# Substitutions in a minibinder against elongation factor P

A methionine, set in a strand near leucine and tyrosine side chains, distinguished the site examined on elongation factor P from Mycoplasmatota. Variants of a 65-residue helical minibinder were each compared with the template, the best design up to that point. All structures and outcomes described here came from computation rather than experiment.

Target sequence: MAEMIEAKNLRNGQTIFGPNKEILLVLENTFNKTAMRQGIVKTKVKNLRTGAIVWLEFTGDKLEQVIIDKKKMNFLYKDGNNFVFMDQKDYSQIEINEKKLEWEKNFITEEIEVTVITYQDEILGVNLPDLVPIEVEFAEDAIQGNTANMARKKARLVTGYELDVPQFINTGDKIVIATVDGNYRERFNK

Starting binder sequence: MTPEEETIRNIEGLLRRLRRLLREAKNGEGLYRDYSEEEREFQVGIYRALIEIAEALLARRKARQ

The predicted pose of the binder on its target:
Amino acid sequence: MAEMIEAKNLRNGQTIFGPNKEILLVLENTFNKTAMRQGIVKTKVKNLRTGAIVWLEFTGDKLEQVIIDKKKMNFLYKDGNNFVFMDQKDYSQIEINEKKLEWEKNFITEEIEVTVITYQDEILGVNLPDLVPIEVEFAEDAIQGNTANMARKKARLVTGYELDVPQFINTGDKIVIATVDGNYRERFNK
Amino acid sequence: MTPEEETIRNIEGLLRRLRRLLREAKNGEGLYRDYSEEEREFQVGIYRALIEIAEALLARRKARQ
Repeated sequence: MAEMIEAKNLRNGQTIFGPNKEILLVLENTFNKTAMRQGIVKTKVKNLRTGAIVWLEFTGDKLEQVIIDKKKMNFLYKDGNNFVFMDQKDYSQIEINEKKLEWEKNFITEEIEVTVITYQDEILGVNLPDLVPIEVEFAEDAIQGNTANMARKKARLVTGYELDVPQFINTGDKIVIATVDGNYRERFNK
Repeated sequence: MTPEEETIRNIEGLLRRLRRLLREAKNGEGLYRDYSEEEREFQVGIYRALIEIAEALLARRKARQ
């Protein structure tokens, strides 16, 4: 449980404790050694409790790894301000307040599969699928004329999220969204 | 509408969507056109379980006084 790792050996996806008991997800790790100095490790981390992304520097440090539990769950329904998810294996349910899902709520619709990330029963957050099909609640009317194929227009998803879409997207269409940046990727035709 | 009534409506919406997805998975329609039979049977199992649980949840919520 209390496994130590040298900072230079950190990899994307590993989780460590910070000096103030933060739970930090490693996003990027670089090690630079010069002939005249001890090597410096620069590590990009995400604080899983706050969402903050920062760069840290280490020299020869050993860091304590954090054991994270990951559970595949499906979104069921919203109960007041809480999103209710169900575990795929044992069907137990959890509620996650929408305040912990400020970005993710824009893409949580009909029975999507998420990965819920926990540490000792503390819910740290959810990972969304990379691509999610979502219905367009409203799309602006298409622009007529010779620039119509190049211009983007505003649309709002049934989740309330607003984005720019191609002119050919209509209210009621289902479209595929990249959850990392919230951008339109393609029409969903199935 | 009260918060409880809104939640009941949300669960009813969930049931409608789950029943549609179950039918589509069983028939190899929509999202499931390119799924193997094994993949479709896995999804059918999940949707049946979700429907059973959602029906129980709905019944409990409606019985509250």

## 1. Leu21Tyr

Leu21Tyr, in the binder's first helix, left predicted affinity essentially unchanged. Neither this design nor the starting one could be placed reliably on the target, so contacts offered no explanation. The starting design remained the template.

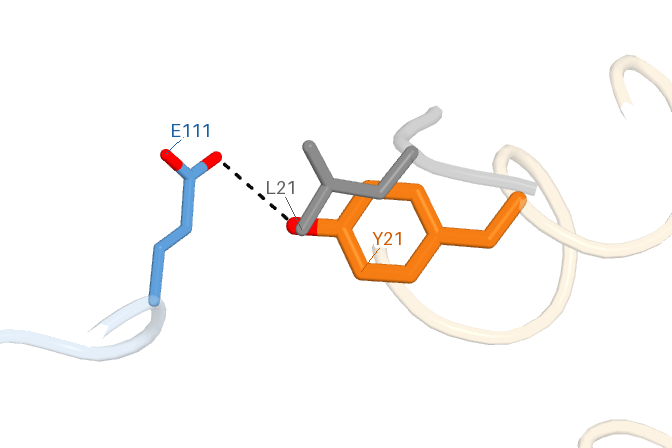
Leu21Tyr, with the old side chain in gray, the new one in orange and target Glu111 in blue. Dashes in these pictures mark polar contacts in a single prediction; only those that persist from model to model count as bonds in the text.

## 2. Leu57Glu

The calculation favored Leu57Glu, in the second helix. Leu57 had no dependable placement, whereas Glu57 grazed target Tyr77. A polar side chain may have suited this position better, although so slight a contact hardly explained the gain. This design became the template.

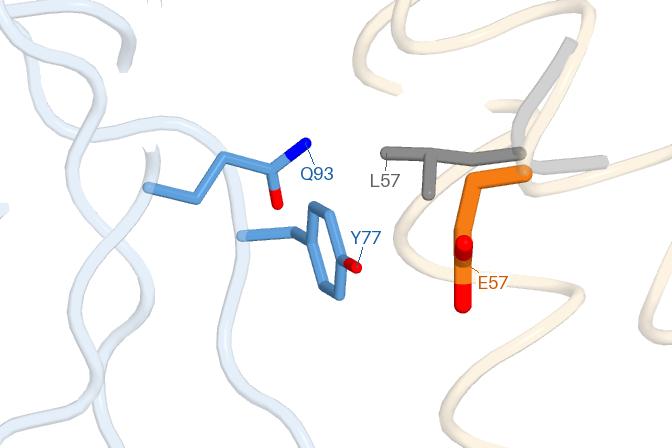
Leu57Glu with target Tyr77 and Gln93.

## 3. Leu21Tyr and Leu50Gln

Predicted affinity increased greatly when Leu21Tyr was combined with Leu50Gln in the second helix. Leu21 had rested against target Glu111, and Tyr21 reached Glu110 as well. Gln50 preserved the leucine's packing against target Leu76 and Met86 while adding hydrogen bonds to the backbone of Phe75 and Glu110. Binder Leu14 also gained contact with target Tyr77 and Glu110.

Hydrogen bonds are directional and may have fixed the helix in place, but neither substitution was tested alone on this template. Both were carried forward.

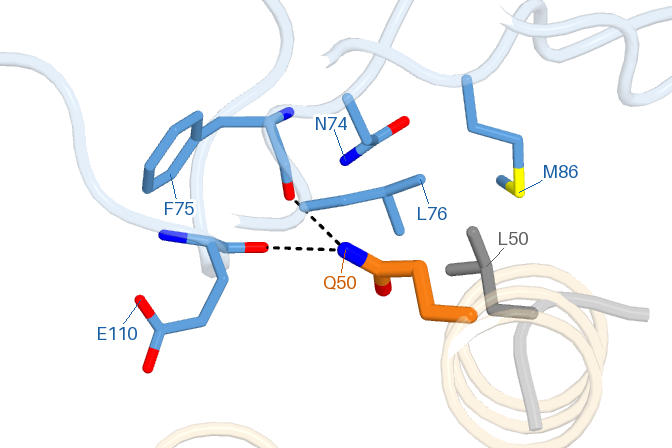
Leu50Gln with target Asn74, Phe75, Leu76, Met86 and Glu110.

## 4. Ile11Asn and Arg61Lys

Ile11Asn in the first helix and Arg61Lys in the second were together strongly disfavored by the calculation. Ile11 had packed against target Tyr77, and Arg61 had formed a salt bridge with target Asp79; the variant had no reliable binding mode. Reduced hydrophobicity, lysine's shorter reach or both could have been responsible.

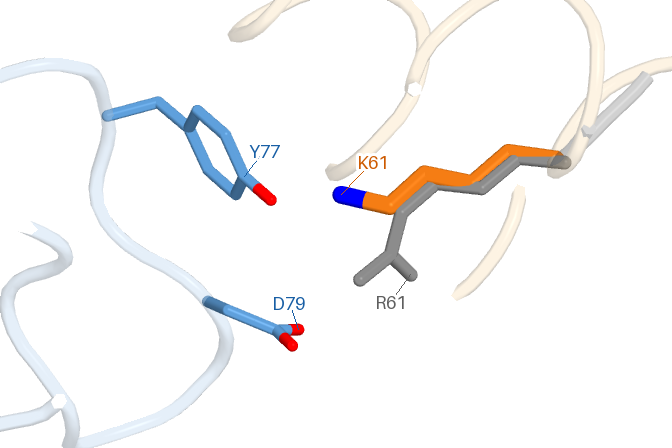
Arg61Lys laid onto the template's pose, with target Tyr77 and Asp79.

## 5. Ile46Val

Ile46Val, in the second helix, was expected to reduce affinity. Isoleucine had lain against target Met86 and Gln88, whereas valine met Asn74 instead. With one carbon fewer, the side chain probably could not fill the same space.

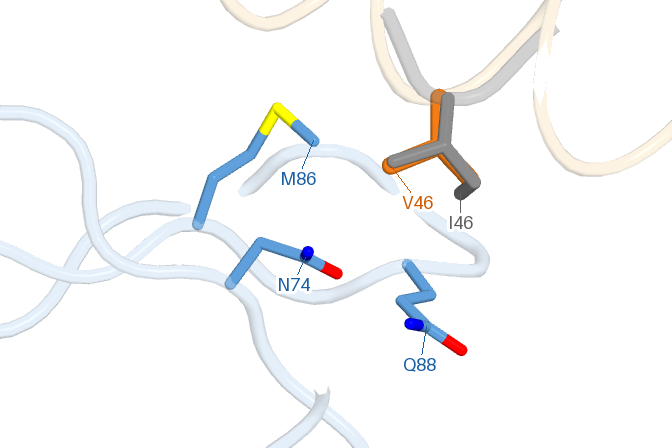
Ile46Val with target Asn74, Met86 and Gln88.

## 6. Ala49Gly

The design carrying Ala49Gly in the second helix was predicted to bind far worse. Alanine had nestled against target Met86 and Tyr91, which glycine scarcely reached. Binder Leu14 also lost target Glu110, and binder loop residue Leu31 lost target Pro133 and Phe188. The methyl group likely supplied both close packing and helix stability.

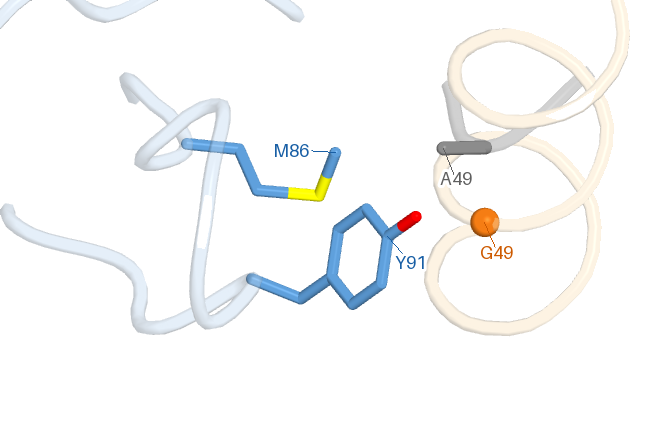
Ala49Gly with target Met86 and Tyr91.

## 7. Thr7Asn

Thr7Asn, early in the first helix, made no appreciable difference to predicted affinity. Threonine had touched target Tyr77 and hydrogen-bonded to Asp79, while asparagine made no persistent contact. Those interactions were apparently dispensable, or were offset by new packing of binder Ile46 and Ile53 against target Asn74 and Leu76, respectively. The template kept Thr7.

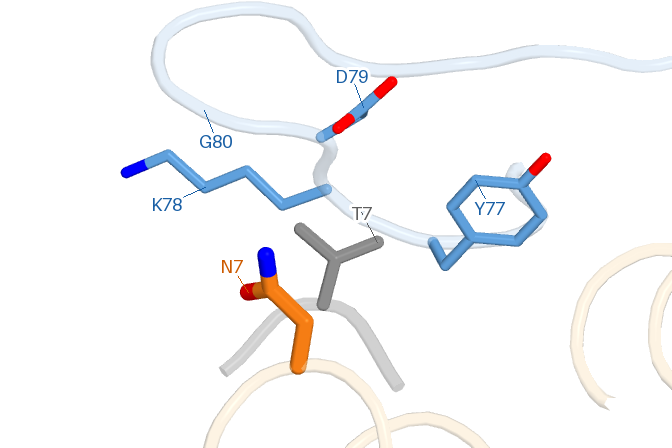
Thr7Asn with target Tyr77, Lys78, Asp79 and Gly80.

## 8. Thr7His and Ile53Gly

Pairing Thr7His with Ile53Gly in the second helix sharply decreased predicted affinity. Thr7 had contacted target Tyr77 and Asp79, and Ile53 had covered target Met86 and Gln93, but the variant's placement was uncertain. Since position 7 had tolerated asparagine, removal of the isoleucine seemed the likelier cause, though histidine could have contributed.

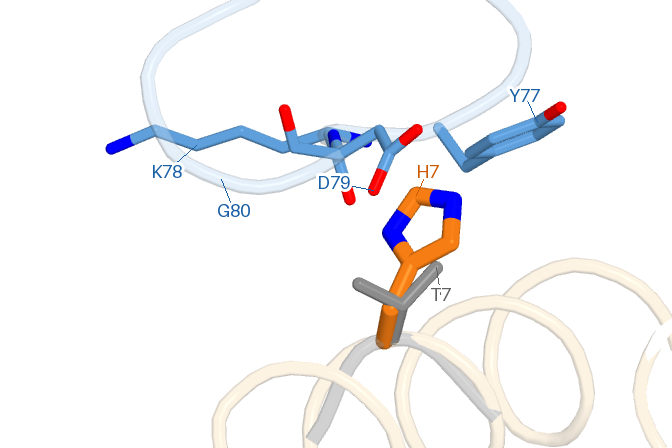
Thr7His laid onto the template's pose, with target Tyr77, Lys78, Asp79 and Gly80.

## 9. Leu18Tyr and Arg61Tyr

The calculation strongly disfavored Leu18Tyr, in the first helix, combined with Arg61Tyr. Leu18 had brushed target Glu110 and Arg61 had paired with target Asp79; with the tyrosines, no well-defined complex emerged. A neutral ring could not replace the salt bridge, and added bulk at position 18 may also have interfered.

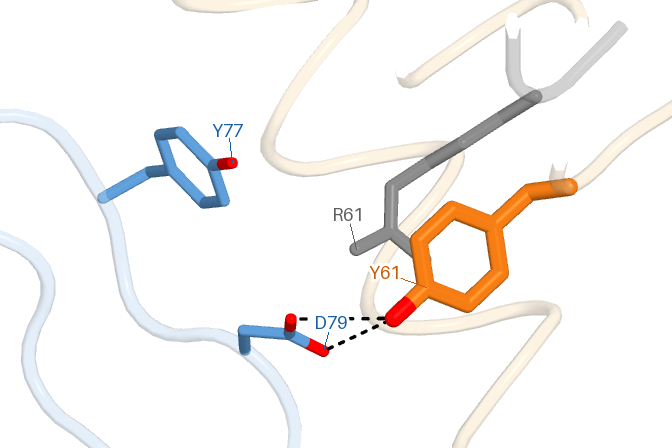
Arg61Tyr with target Tyr77 and Asp79.

## 10. Tyr21Gln and Arg61Leu

With Tyr21Gln and Arg61Leu, the design was predicted to bind worse. The Tyr21 ring had spanned target Glu110 and Glu111, whereas glutamine only skimmed Glu111. Leu61 gave up the salt bridge to target Asp79 and found no steady partner. Either loss could have mattered.

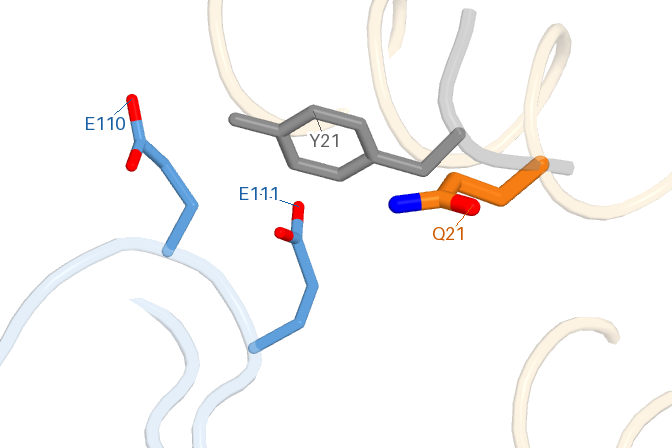
Tyr21Gln with target Glu110 and Glu111.

## 11. Tyr21Phe and Gly45Arg

Predicted affinity held about steady with Tyr21Phe and the second-helix substitution Gly45Arg. Phenylalanine lay across target Glu110 and Glu111 as tyrosine had, and Arg45, like glycine, hardly met target Tyr91. Unless opposing effects cancelled, the hydroxyl at position 21 appeared to add little. Neither substitution was retained.

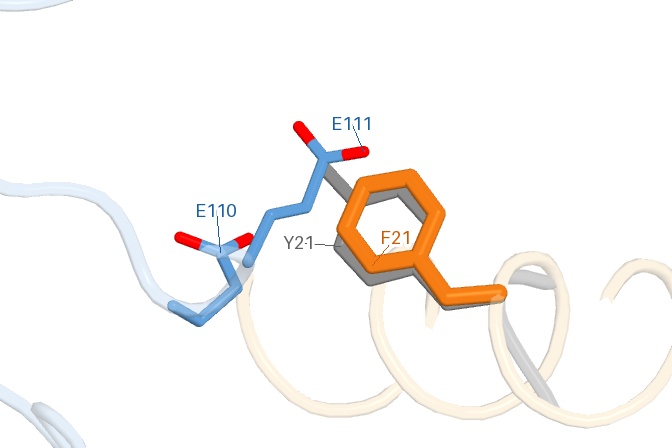
Tyr21Phe with target Glu110 and Glu111.

## 12. Ile11Trp and Ala49Val

Ile11Trp with Ala49Val was expected to reduce affinity greatly. Ile11 had fitted against target Tyr77, and Ala49 against target Met86 and Tyr91, but the bulkier variant could not be positioned with confidence. Crowding at either position was plausible, as was valine's poorer helix propensity.

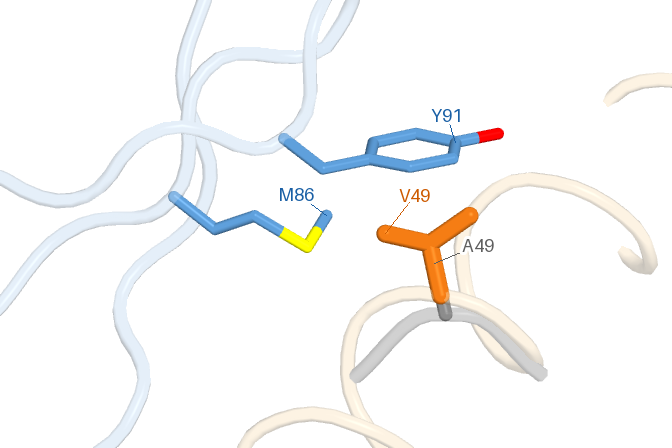
Ala49Val laid onto the template's pose, with target Met86 and Tyr91.

## 13. Gln50Asn

Gln50Asn caused a large decrease in predicted affinity. Glutamine had extended over target Leu76 and Met86 to bond with the backbone of Phe75 and Glu110, whereas asparagine yielded no trustworthy arrangement. Both carry an amide, so the missing methylene pointed to reach as the requirement.

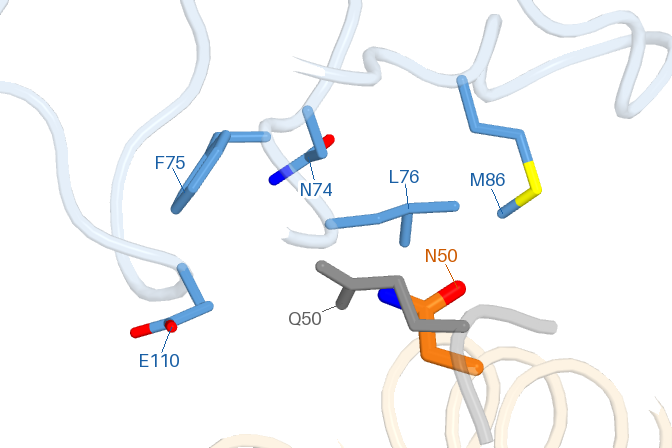
Gln50Asn with target Asn74, Phe75, Leu76, Met86 and Glu110.

## 14. Ile46Tyr

Ile46Tyr was heavily disfavored by the calculation. Tyrosine kept the isoleucine's contacts with target Met86 and Gln88, reached Tyr91 and hydrogen-bonded to Asn74. However, target Glu110 lost its packing with binder Leu14 and its salt bridge with binder Arg17. The larger ring may have shifted the binder, costing more along the first helix than it gained locally.

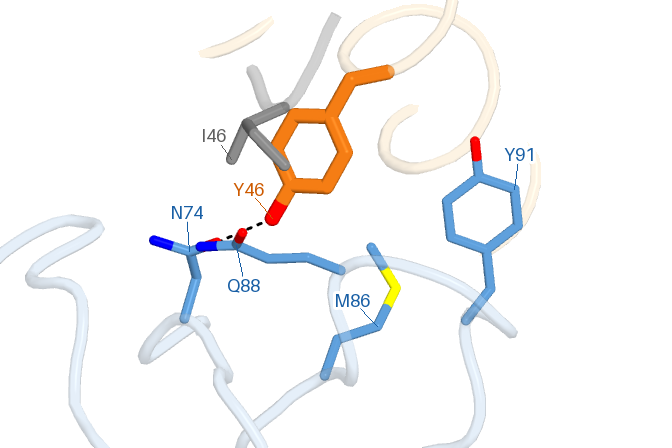
Ile46Tyr with target Asn74, Met86, Gln88 and Tyr91.

## 15. Tyr47Lys

Tyr47Lys, in the second helix, was expected to enhance affinity. Tyrosine had made only glancing contact with target Glu110 and Glu111, whereas lysine hydrogen-bonded to the backbone of both. A flexible, positively charged side chain probably suited the carbonyls of this acidic loop. Binder Ile46 and Gln50 also gained contact with target Asn74, although binder Ile11 lost target Tyr77. This design became the template.

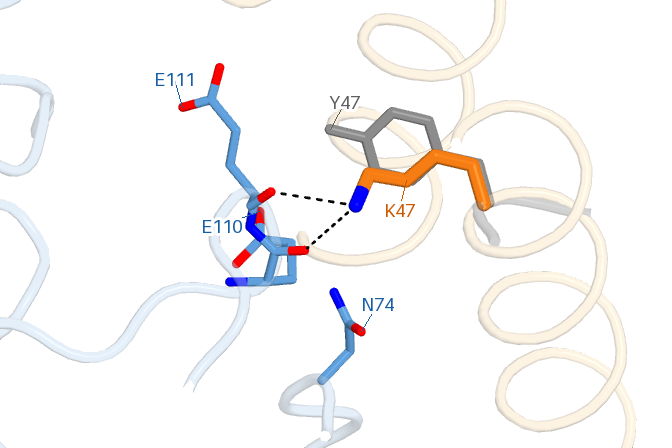
Tyr47Lys with target Asn74, Glu110 and Glu111.

## 16. Ile53Arg

Predicted affinity decreased steeply with Ile53Arg. In the new template, isoleucine had covered target Leu76 and Met86; arginine instead lay against Tyr91 and bonded to its backbone. Binder Leu14 and Leu18 both lost contact with target Glu110. As with glycine earlier, the result was consistent with a need for hydrophobic packing at position 53.

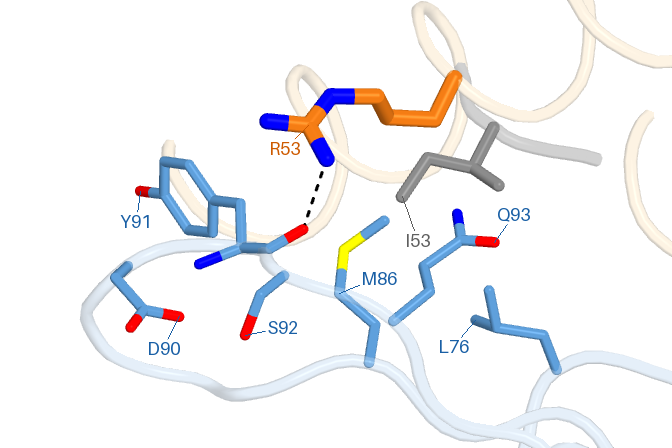
Ile53Arg with target Leu76, Met86, Tyr91 and Gln93.

## 17. Gly45Ile

The calculation was largely indifferent to Gly45Ile. Isoleucine, like glycine and arginine, made only marginal contact with target Tyr91, suggesting a position at the rim of the interface. Binder Lys47 lost its hydrogen bond to the target Glu110 backbone without evident cost. The template kept Gly45.

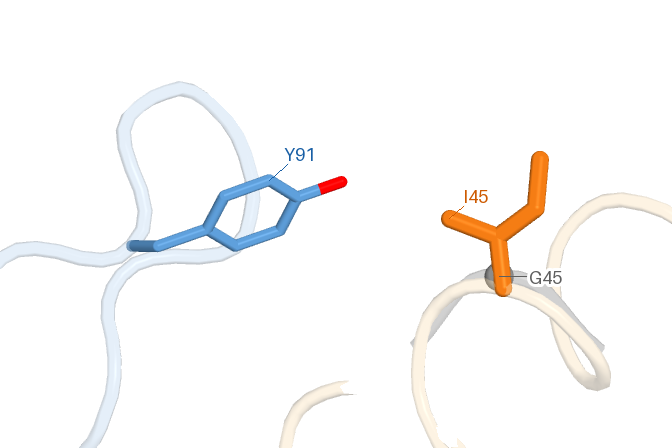
Gly45Ile with target Tyr91.

## Final design and target preferences

Design 15 was the best overall and was predicted to bind far better than the starting design, with a confidently modelled interface. It carried Leu21Tyr, Tyr47Lys, Leu50Gln and Leu57Glu.

Final binder sequence: MTPEEETIRNIEGLLRRLRRYLREAKNGEGLYRDYSEEEREFQVGIKRAQIEIAEAELARRKARQ

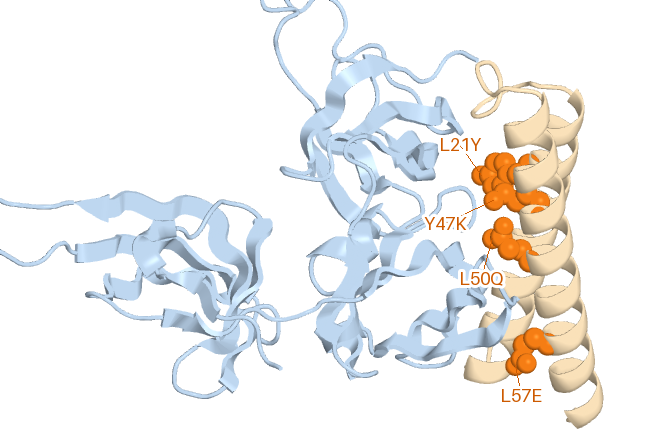
The final complex, with the target in pale blue, the binder in pale orange and side chains differing from the start as orange spheres.

Around target Met86, the predictions favored closely fitted nonpolar side chains on the binder's second helix: isoleucine at 46 and 53, and alanine at 49. They also favored donors long enough to reach the target backbone, namely glutamine at 50 for Phe75 and Glu110, and lysine at 47 for Glu110 and Glu111.

In the favored design, binder Leu14, Arg17, Leu18 and an aromatic ring at 21 met that same acidic loop. Near the end of the second helix, binder Glu57 hydrogen-bonded to target Tyr77, and binder Arg61 paired with target Asp79. Every design replacing Arg61 was disfavored, though each carried a second substitution. Binder positions 7 and 45 appeared more permissive.

The predictions argued against shortening the binder's Gln50, shrinking or enlarging Ile46, removing the Ala49 methyl group, or placing arginine at 53. Added local hydrogen bonds were not enough when the first helix lost contacts with target Glu110.